# Designing a helical minibinder against a bacterial transporter

The site on this bacterial transporter posed a problem of mixed chemistry: a binder had to cover aromatic and aliphatic side chains while accommodating nearby glutamates and the polar backbone of several loops.

Target sequence, possibly a single domain of the protein: MADDIASDGNEDELEVTVNINTADAETLASVLDGVGLSRAHAIVTYREDHGLFYSAEELSAVRGVGITTVQKNVSKIVTE

Starting binder, 94 residues: LLERIKRHAERLVREVKRFYEEKVKTPEEKRFAESMMRHFFRVQEIMLEKLMEEMEDASEEEQEELVEIYERLGRHMMNRMFEIIEREIERLNQ

Computed backbone of the complex, before any changes:
Amino acid sequence: MADDIASDGNEDELEVTVNINTADAETLASVLDGVGLSRAHAIVTYREDHGLFYSAEELSAVRGVGITTVQKNVSKIVTE
Amino acid sequence: LLERIKRHAERLVREVKRFYEEKVKTPEEKRFAESMMRHFFRVQEIMLEKLMEEMEDASEEEQEELVEIYERLGRHMMNRMFEIIEREIERLNQ
């Protein structure tokens, strides 16, 4: 029964995160502030064309994604 | 602010060169590190272009904030690159 509770046991709220190397465009757009579906598709295209991201900061190389957008989302981003 | 941006870029170059000279030895390690470093600096150029665009309409206070963000992102990306290269070096020397 208890399964799992991914969020449970300690009452702390988990911060929502997204893996920018595996998430689809819809998930990227839903999690990343300031990133709509068009920019989210650009992120997916970038990693298909240039290889996986090794850091959140590399999102700055994606067209339409500015440095302030990257900064406000860094705590939400994982690459592994 | 322009001089600060220039000093930051020069520091990144110096730190990357120092890391390469001190840590990267074999031809295999060099190929991996050089590929990562070329990519790193291409991204730094793009980040600088975006910084300059965002500063065009920004107040002096906002410009300082933007430069601080630019510096932090560049340093974090550099350190992450060093970690990845060091991990690969360890793997190759196993």
């Amino acid at each position: 029964m208890a399964d799992d509770i991914a969020s449970d046991g300690n009452e702390d709220e988990l911060e929502v995160t997204v893996n920018i190397n595996t998430a689809d465009a819809e998930t990227l757009a839903s999690v990343l502030d300031g990133v709509g579906l068009s920019r989210a598709h650009a992120i997916v295209t970038y990693r298909e064309d240039h290889g996986l991201f090794y850091s959140a900061e590399e999102l700055s190389a994606v067209r339409g994604v500015g440095i302030t957008t990257v900064q406000k989302n860094v705590s939400k981003i994982v690459t592994e | 602010l322009l001089e600060r941006i220039k000093r930051h870029a020069e520091r990144l170059v110096r730190e990357v060169k120092r890391f390469y000279e001190e840590k990267v030895k074999t031809p295999e390690e060099k190929r991996f590190a050089e590929s990562m470093m070329r990519h790193f600096f291409r991204v730094q150029e793009i980040m600088l272009e975006k910084l300059m665009e965002e500063m065009e309409d920004a107040s002096e206070e906002e410009q300082e904030e933007l430069v601080e963000i630019y510096e932090r992102l560049g340093r974090h990306m550099m350190n992450r690159m060093f970690e990845i290269i060091e991990r690969e070096i360890e793997r190759l020397n196993q």

All structures and binding effects here were computed, and only experiments could confirm them.

The binder faced the target with helices 2 and 3. Each mutant was built on and compared with the template, the best design at that point. Mutations always refer to the binder, and the transporter's residues are marked "target".

## V43→I and E54→Y

V43→I with E54→Y gave a large predicted loss. On helix 2, V43 had rested against target E58 and A61, while E54 had hydrogen-bonded to the backbone of target I67. Tyrosine may have been a poor substitute for that carboxylate, but the mutant could not be placed reliably, leaving the cause open.

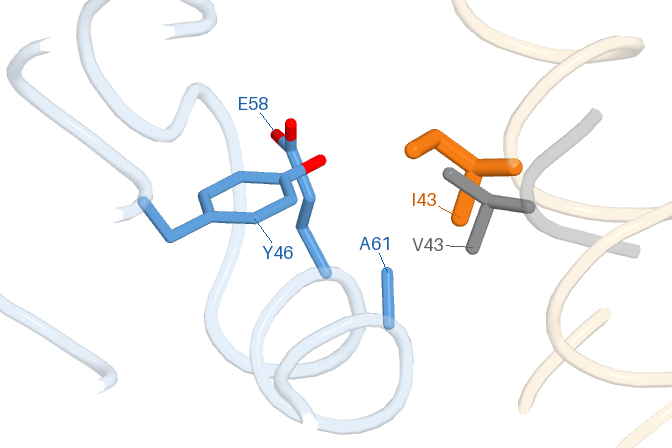
V43→I near target Y46, E58 and A61, with the old side chain gray, the new one orange and target residues blue. Dashes in these pictures mark polar contacts in a single prediction; the text goes by what most predictions agree on, which may be fewer bonds.

## K50→Y and R87→M

K50→Y with R87→M was disfavored by the calculation. K50 had hydrogen-bonded to the backbone of target S60, V62 and V65, whereas tyrosine only lay against target A61 and R63. A lysine ammonium group can serve several carbonyls at once, which a phenol cannot. Methionine also gave up the salt bridge from R87 to target E80, so either mutation could have contributed.

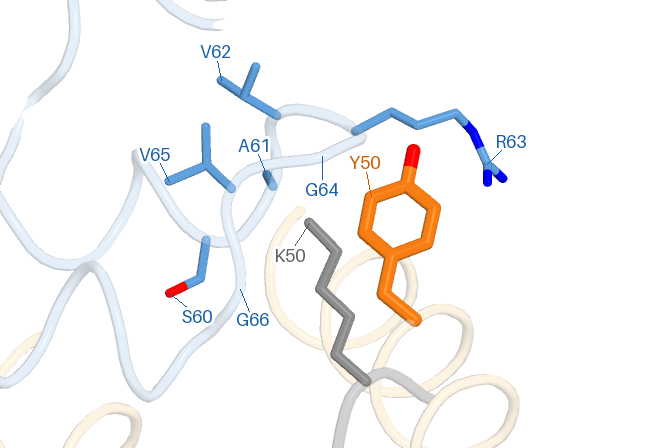
K50→Y beside the target stretch from S60 to G66.

## R31→A and L73→F

R31→A with L73→F came out ahead in the prediction and became the template. Position 31 made no lasting target contact in either form. On helix 3, phenylalanine kept leucine's contacts with target E57, I67 and V70 and also reached target Q71. The broader ring probably covered this partly hydrophobic patch better, although L51 and M81 lost their contacts.

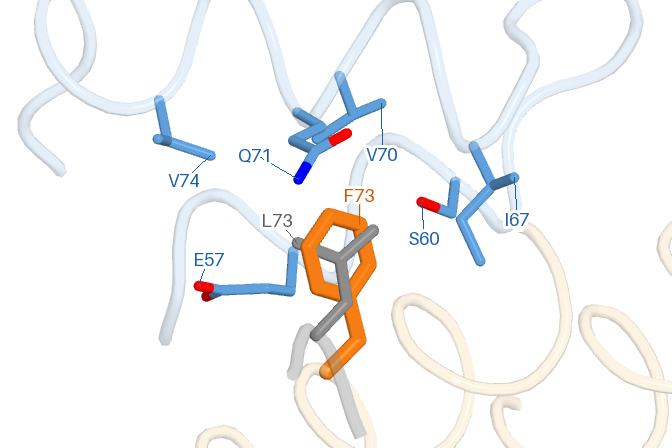
L73→F among target E57, S60, I67, V70 and Q71.

## V43→R, Y70→F and H76→A

The modelled interface improved with V43→R, Y70→F and H76→A, and all were carried forward. Valine had merely touched target E58. Arginine formed a salt bridge with it and hydrogen-bonded to target Y46 and the backbone of target H50, a plausible benefit of a long cationic side chain. F70 settled against target I67, which tyrosine had only grazed. A76 still touched target E57 but lacked histidine's hydrogen bond. The mutations' separate contributions were unresolved.

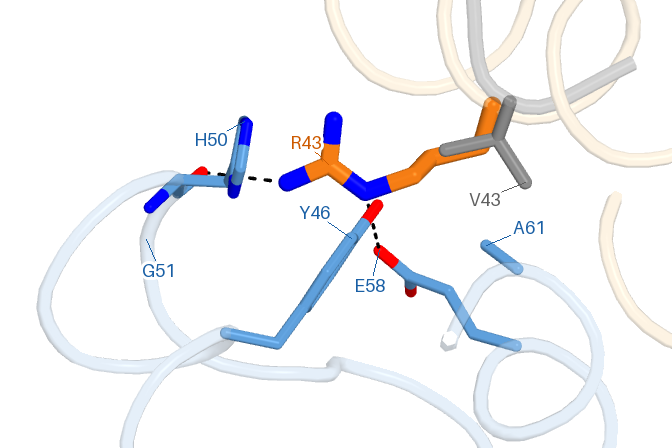
V43→R near target Y46, H50, E58 and A61.

## F70→Q and R80→Q

F70→Q with R80→Q produced a predicted loss. Q70 still met target I67, though an amide suits that hydrocarbon less well. Q80, on helix 3, stayed against target S55 but lost arginine's salt bridge to target E80 and its hydrogen bond to the backbone of target Y54. The missing charge was a likely contributor.

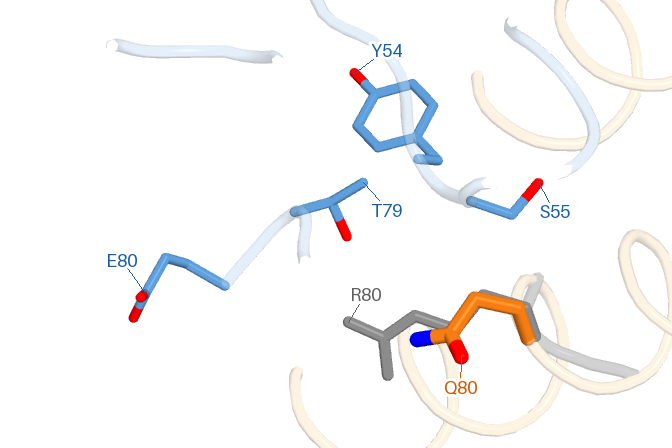
R80→Q beside target Y54, S55 and E80.

## F40→Y, E54→D and F70→M

The combination of F40→Y, E54→D and F70→M fell far behind in the prediction. Position 40 stayed off the target. The shorter D54 lost glutamate's faint contact with target G66 and I67, and M70 only brushed target I67, where the ring had packed. K50 also packed less extensively, suggesting a looser fit along this loop.

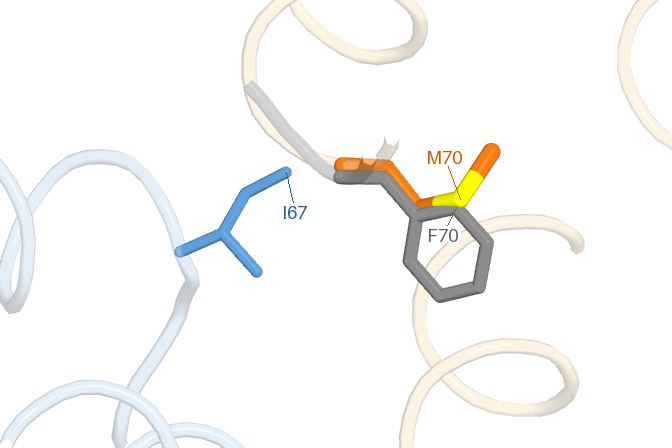
F70→M next to target I67.

## S35→K and E68→D

S35→K with E68→D left the prediction essentially unchanged, and the template was kept. Neither position had a persistent target contact before or after, which probably explained the indifference.

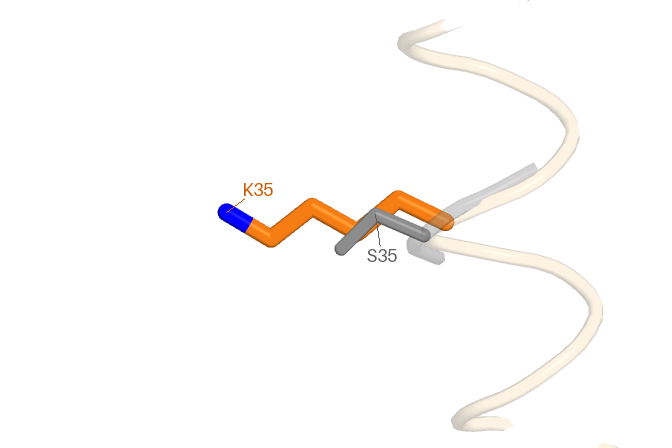
S35→K, with no target residue close enough to show.

## M36→F, M81→F and R87→K

The calculation disfavored M36→F, M81→F and R87→K together. F36 packed against target Y54 as methionine had, and F81 added contacts with target Y54 and E58. However, H39 lost its hold on those same residues, perhaps displaced by the rings. K87 kept a positive charge but not the salt bridge to target E80, possibly for lack of reach.

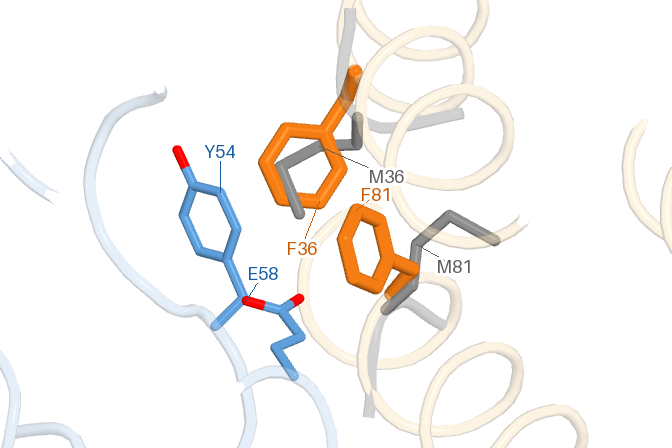
M36→F and M81→F around target Y54 and E58.

## E54→H, I69→V and M81→Q

A large predicted loss followed E54→H, I69→V and M81→Q. In the template, I69 had lain against target I67 and Q71, E54 had skimmed target G66 and I67, and M81 had made no regular contact. No dependable binding geometry emerged, so contacts could not explain the result.

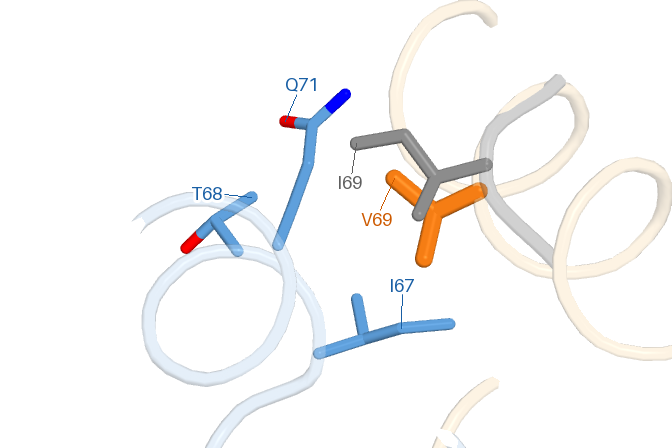
I69→V near target I67, T68 and Q71, with the mutant overlaid on the template's pose.

## M36→Y and M47→H

With M36→Y and M47→H, the modelled interface deteriorated sharply. Y36 retained the contact with target Y54. M47, on helix 2, had touched target A61; histidine also reached target E58 and hydrogen-bonded to target S60. Meanwhile K50 stopped packing against target S60, A61 and V62, suggesting that the rigid ring gained contacts at its neighbor's expense.

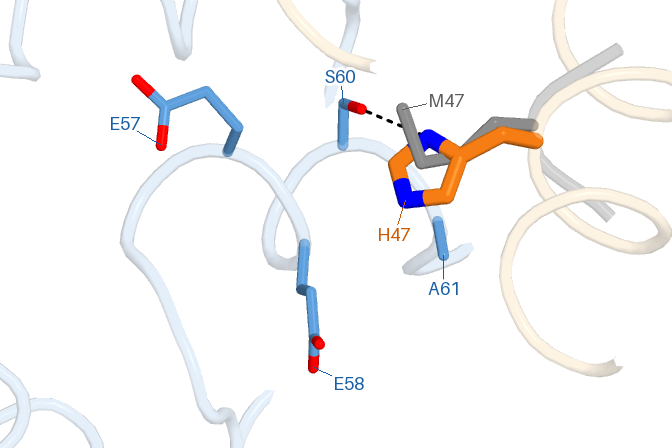
M47→H beside target E57, E58, S60 and A61.

## F40→L and F73→L

F40→L with F73→L was strongly disfavored by the calculation, which found no convincing pose. F73 had spanned target E57, S60, I67, V70 and Q71, and leucine offered less surface. Yet earlier templates had docked with L73, so F40, despite lying off the interface, may have mattered by supporting the binder's fold.

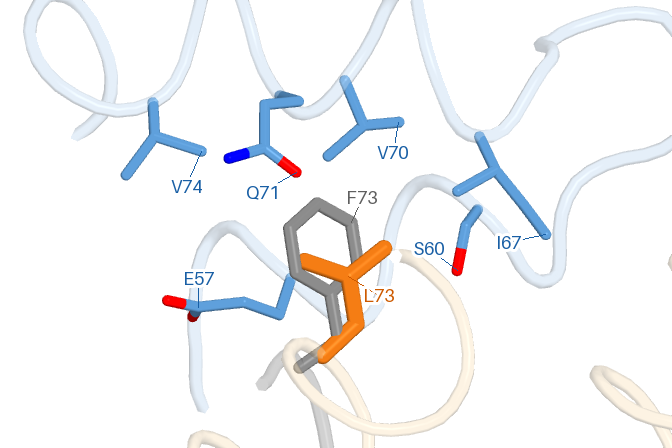
F73→L among target E57, S60, I67, V70 and Q71.

## R80→M and R87→Y

R80→M with R87→Y came out far behind in the prediction. Both arginines had formed salt bridges with target E80. M80 kept only the contact with target S55, losing the backbone bond to target Y54 as well, and Y87 did not engage the target. Leaving that carboxylate without either partner probably drove the loss.

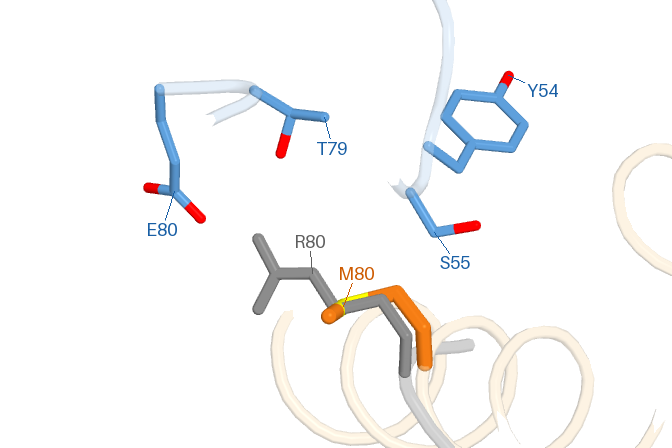
R80→M near target Y54, S55 and E80.

## L66→V and I69→V

L66→V with I69→V led to a predicted loss. These helix 3 positions kept their partners: 66 lightly touched target I67 and T68, and 69 met target I67 and Q71. The contacts explained little, though valine's smaller size and weaker helix preference may have counted.

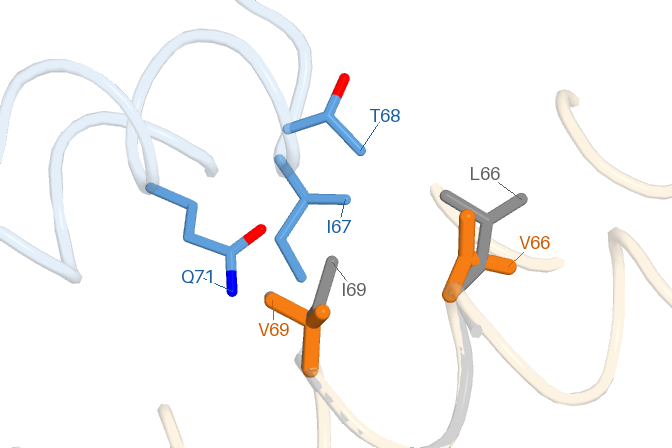
L66→V and I69→V beside target I67, T68 and Q71.

## E54→W and M77→Y

The modelled interface deteriorated severely with E54→W and M77→Y. E54 had sat at the edge of target G66 and I67, and M77 against target E57 and E58. The bulky rings may not have fitted, but the pose was too uncertain to tell.

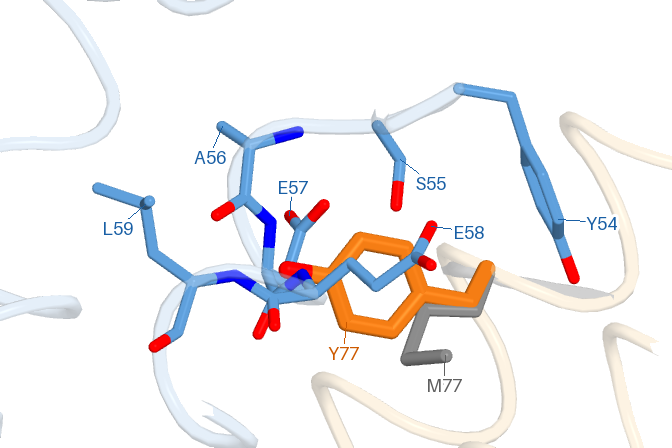
M77→Y near target Y54, E57 and E58, with the mutant overlaid on the template's pose.

## R72→Y and R80→H

R72→Y with R80→H came out behind in the prediction. Tyrosine lost the marginal contact of R72 with target Q71. H80 preserved the hydrogen bond to the backbone of target Y54 but no salt bridge to target E80, and R87 lost its bridge too. A short, mostly neutral hydrogen-bond donor seemed insufficient here.

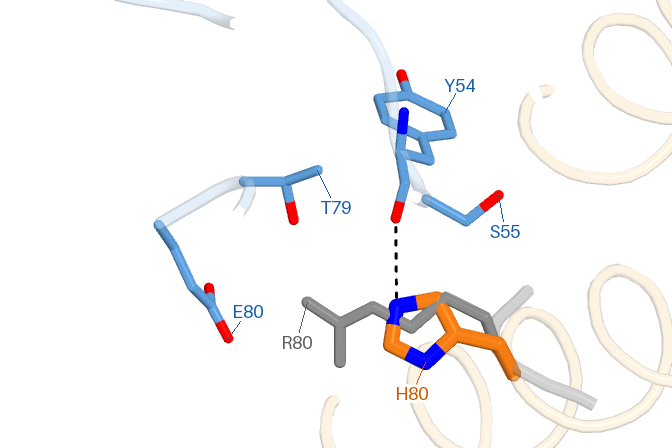
R80→H beside target Y54, S55 and E80.

## H39→W and M47→W

H39→W with M47→W brought a large predicted loss. Like histidine, W39 touched target Y54 and E58 and hydrogen-bonded to the latter. W47 exchanged target A61 for packing and a hydrogen bond at target S60. K50 shifted its packing from target A61 and V62 to I67, again suggesting that a ring at 47 disturbed it.

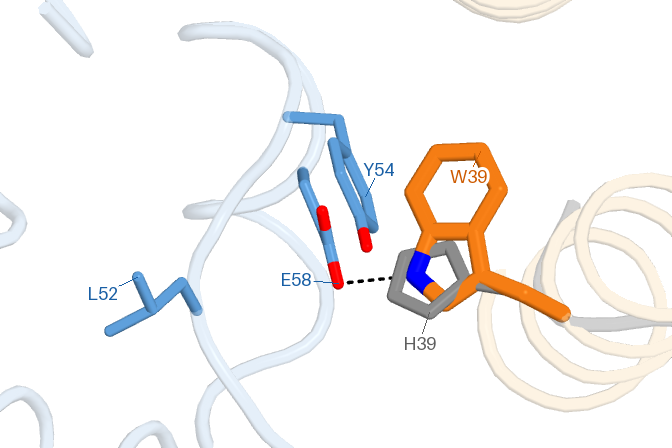
H39→W near target L52, Y54 and E58.

## F73→N, M77→D and R80→L

The calculation heavily disfavored F73→N, M77→D and R80→L and gave no trustworthy pose. The mutations removed the ring covering target I67 and V70, put a negative charge where methionine had met target E57 and E58, and removed a cationic partner of target E80. Any of these could have hurt.

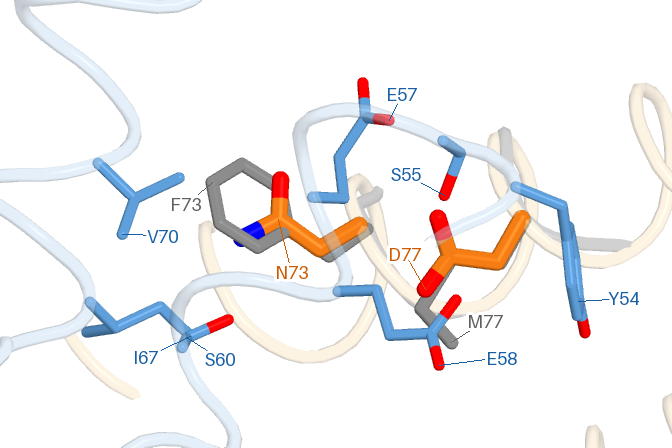
F73→N and M77→D near target Y54, E57, E58, I67 and V70, with the mutant overlaid on the template's pose.

## H39→G and M77→L

H39→G with M77→L gave a predicted gain and became the template. Glycine surrendered histidine's hydrogen bond to target E58 and scarcely touched target Y54. L77 packed against target Y54 instead of target E57 and E58. The backbone of M36 gained a hydrogen bond to that tyrosine, while R43 left target Y46 to pack against it and bond to the backbone of target L52. Removing the histidine may have let these neighbors close around the ring, though neither mutation was tested alone.

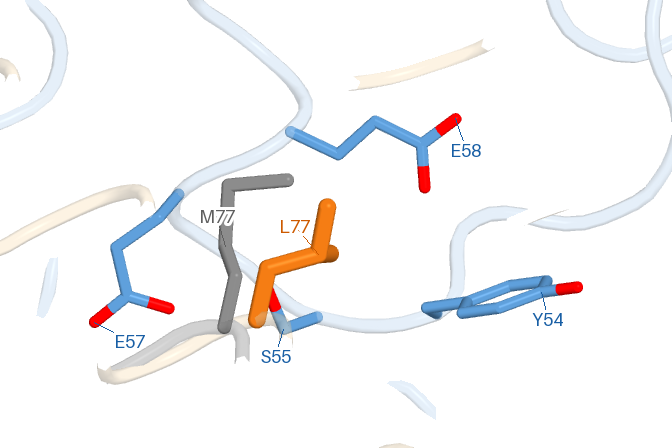
M77→L near target Y54, S55, E57 and E58.

## The final design

The best design carried R31→A, H39→G, V43→R, Y70→F, L73→F, H76→A and M77→L. It came out far ahead of the start in the prediction, with a confidently modelled interface.

Final binder: LLERIKRHAERLVREVKRFYEEKVKTPEEKAFAESMMRGFFRRQEIMLEKLMEEMEDASEEEQEELVEIFERFGRALMNRMFEIIEREIERLNQ

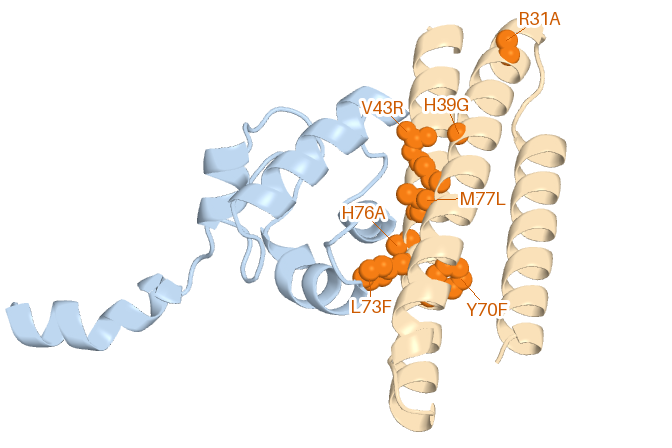
The final complex, with the target pale blue, the binder pale orange and side chains differing from the start as orange spheres.

## What the target wanted

The predictions favored cations at the polar sites: R43 against target E58 and nearby backbone, K50 against the backbone of target S60, V62 and V65, and R80 and R87 against target E80. They favored nonpolar cover from F73 and I69 around target I67, with phenylalanine at 70, and from M36, L77 and M81 around target Y54. I46 and M47 covered target A61, and small residues were accepted at 39 and 76. E54 bonded to the backbone of target I67, and every mutant that replaced it fell far behind.

Because mutations came in groups, the warnings were tentative. The calculation disfavored mutants with uncharged residues at 50 or 80, rings at 47, smaller side chains at 69 or 73, replacements for F40, or tyrosine or aspartate at 77. Added contacts did not bring a predicted gain when they came with the loss of existing ones around K50.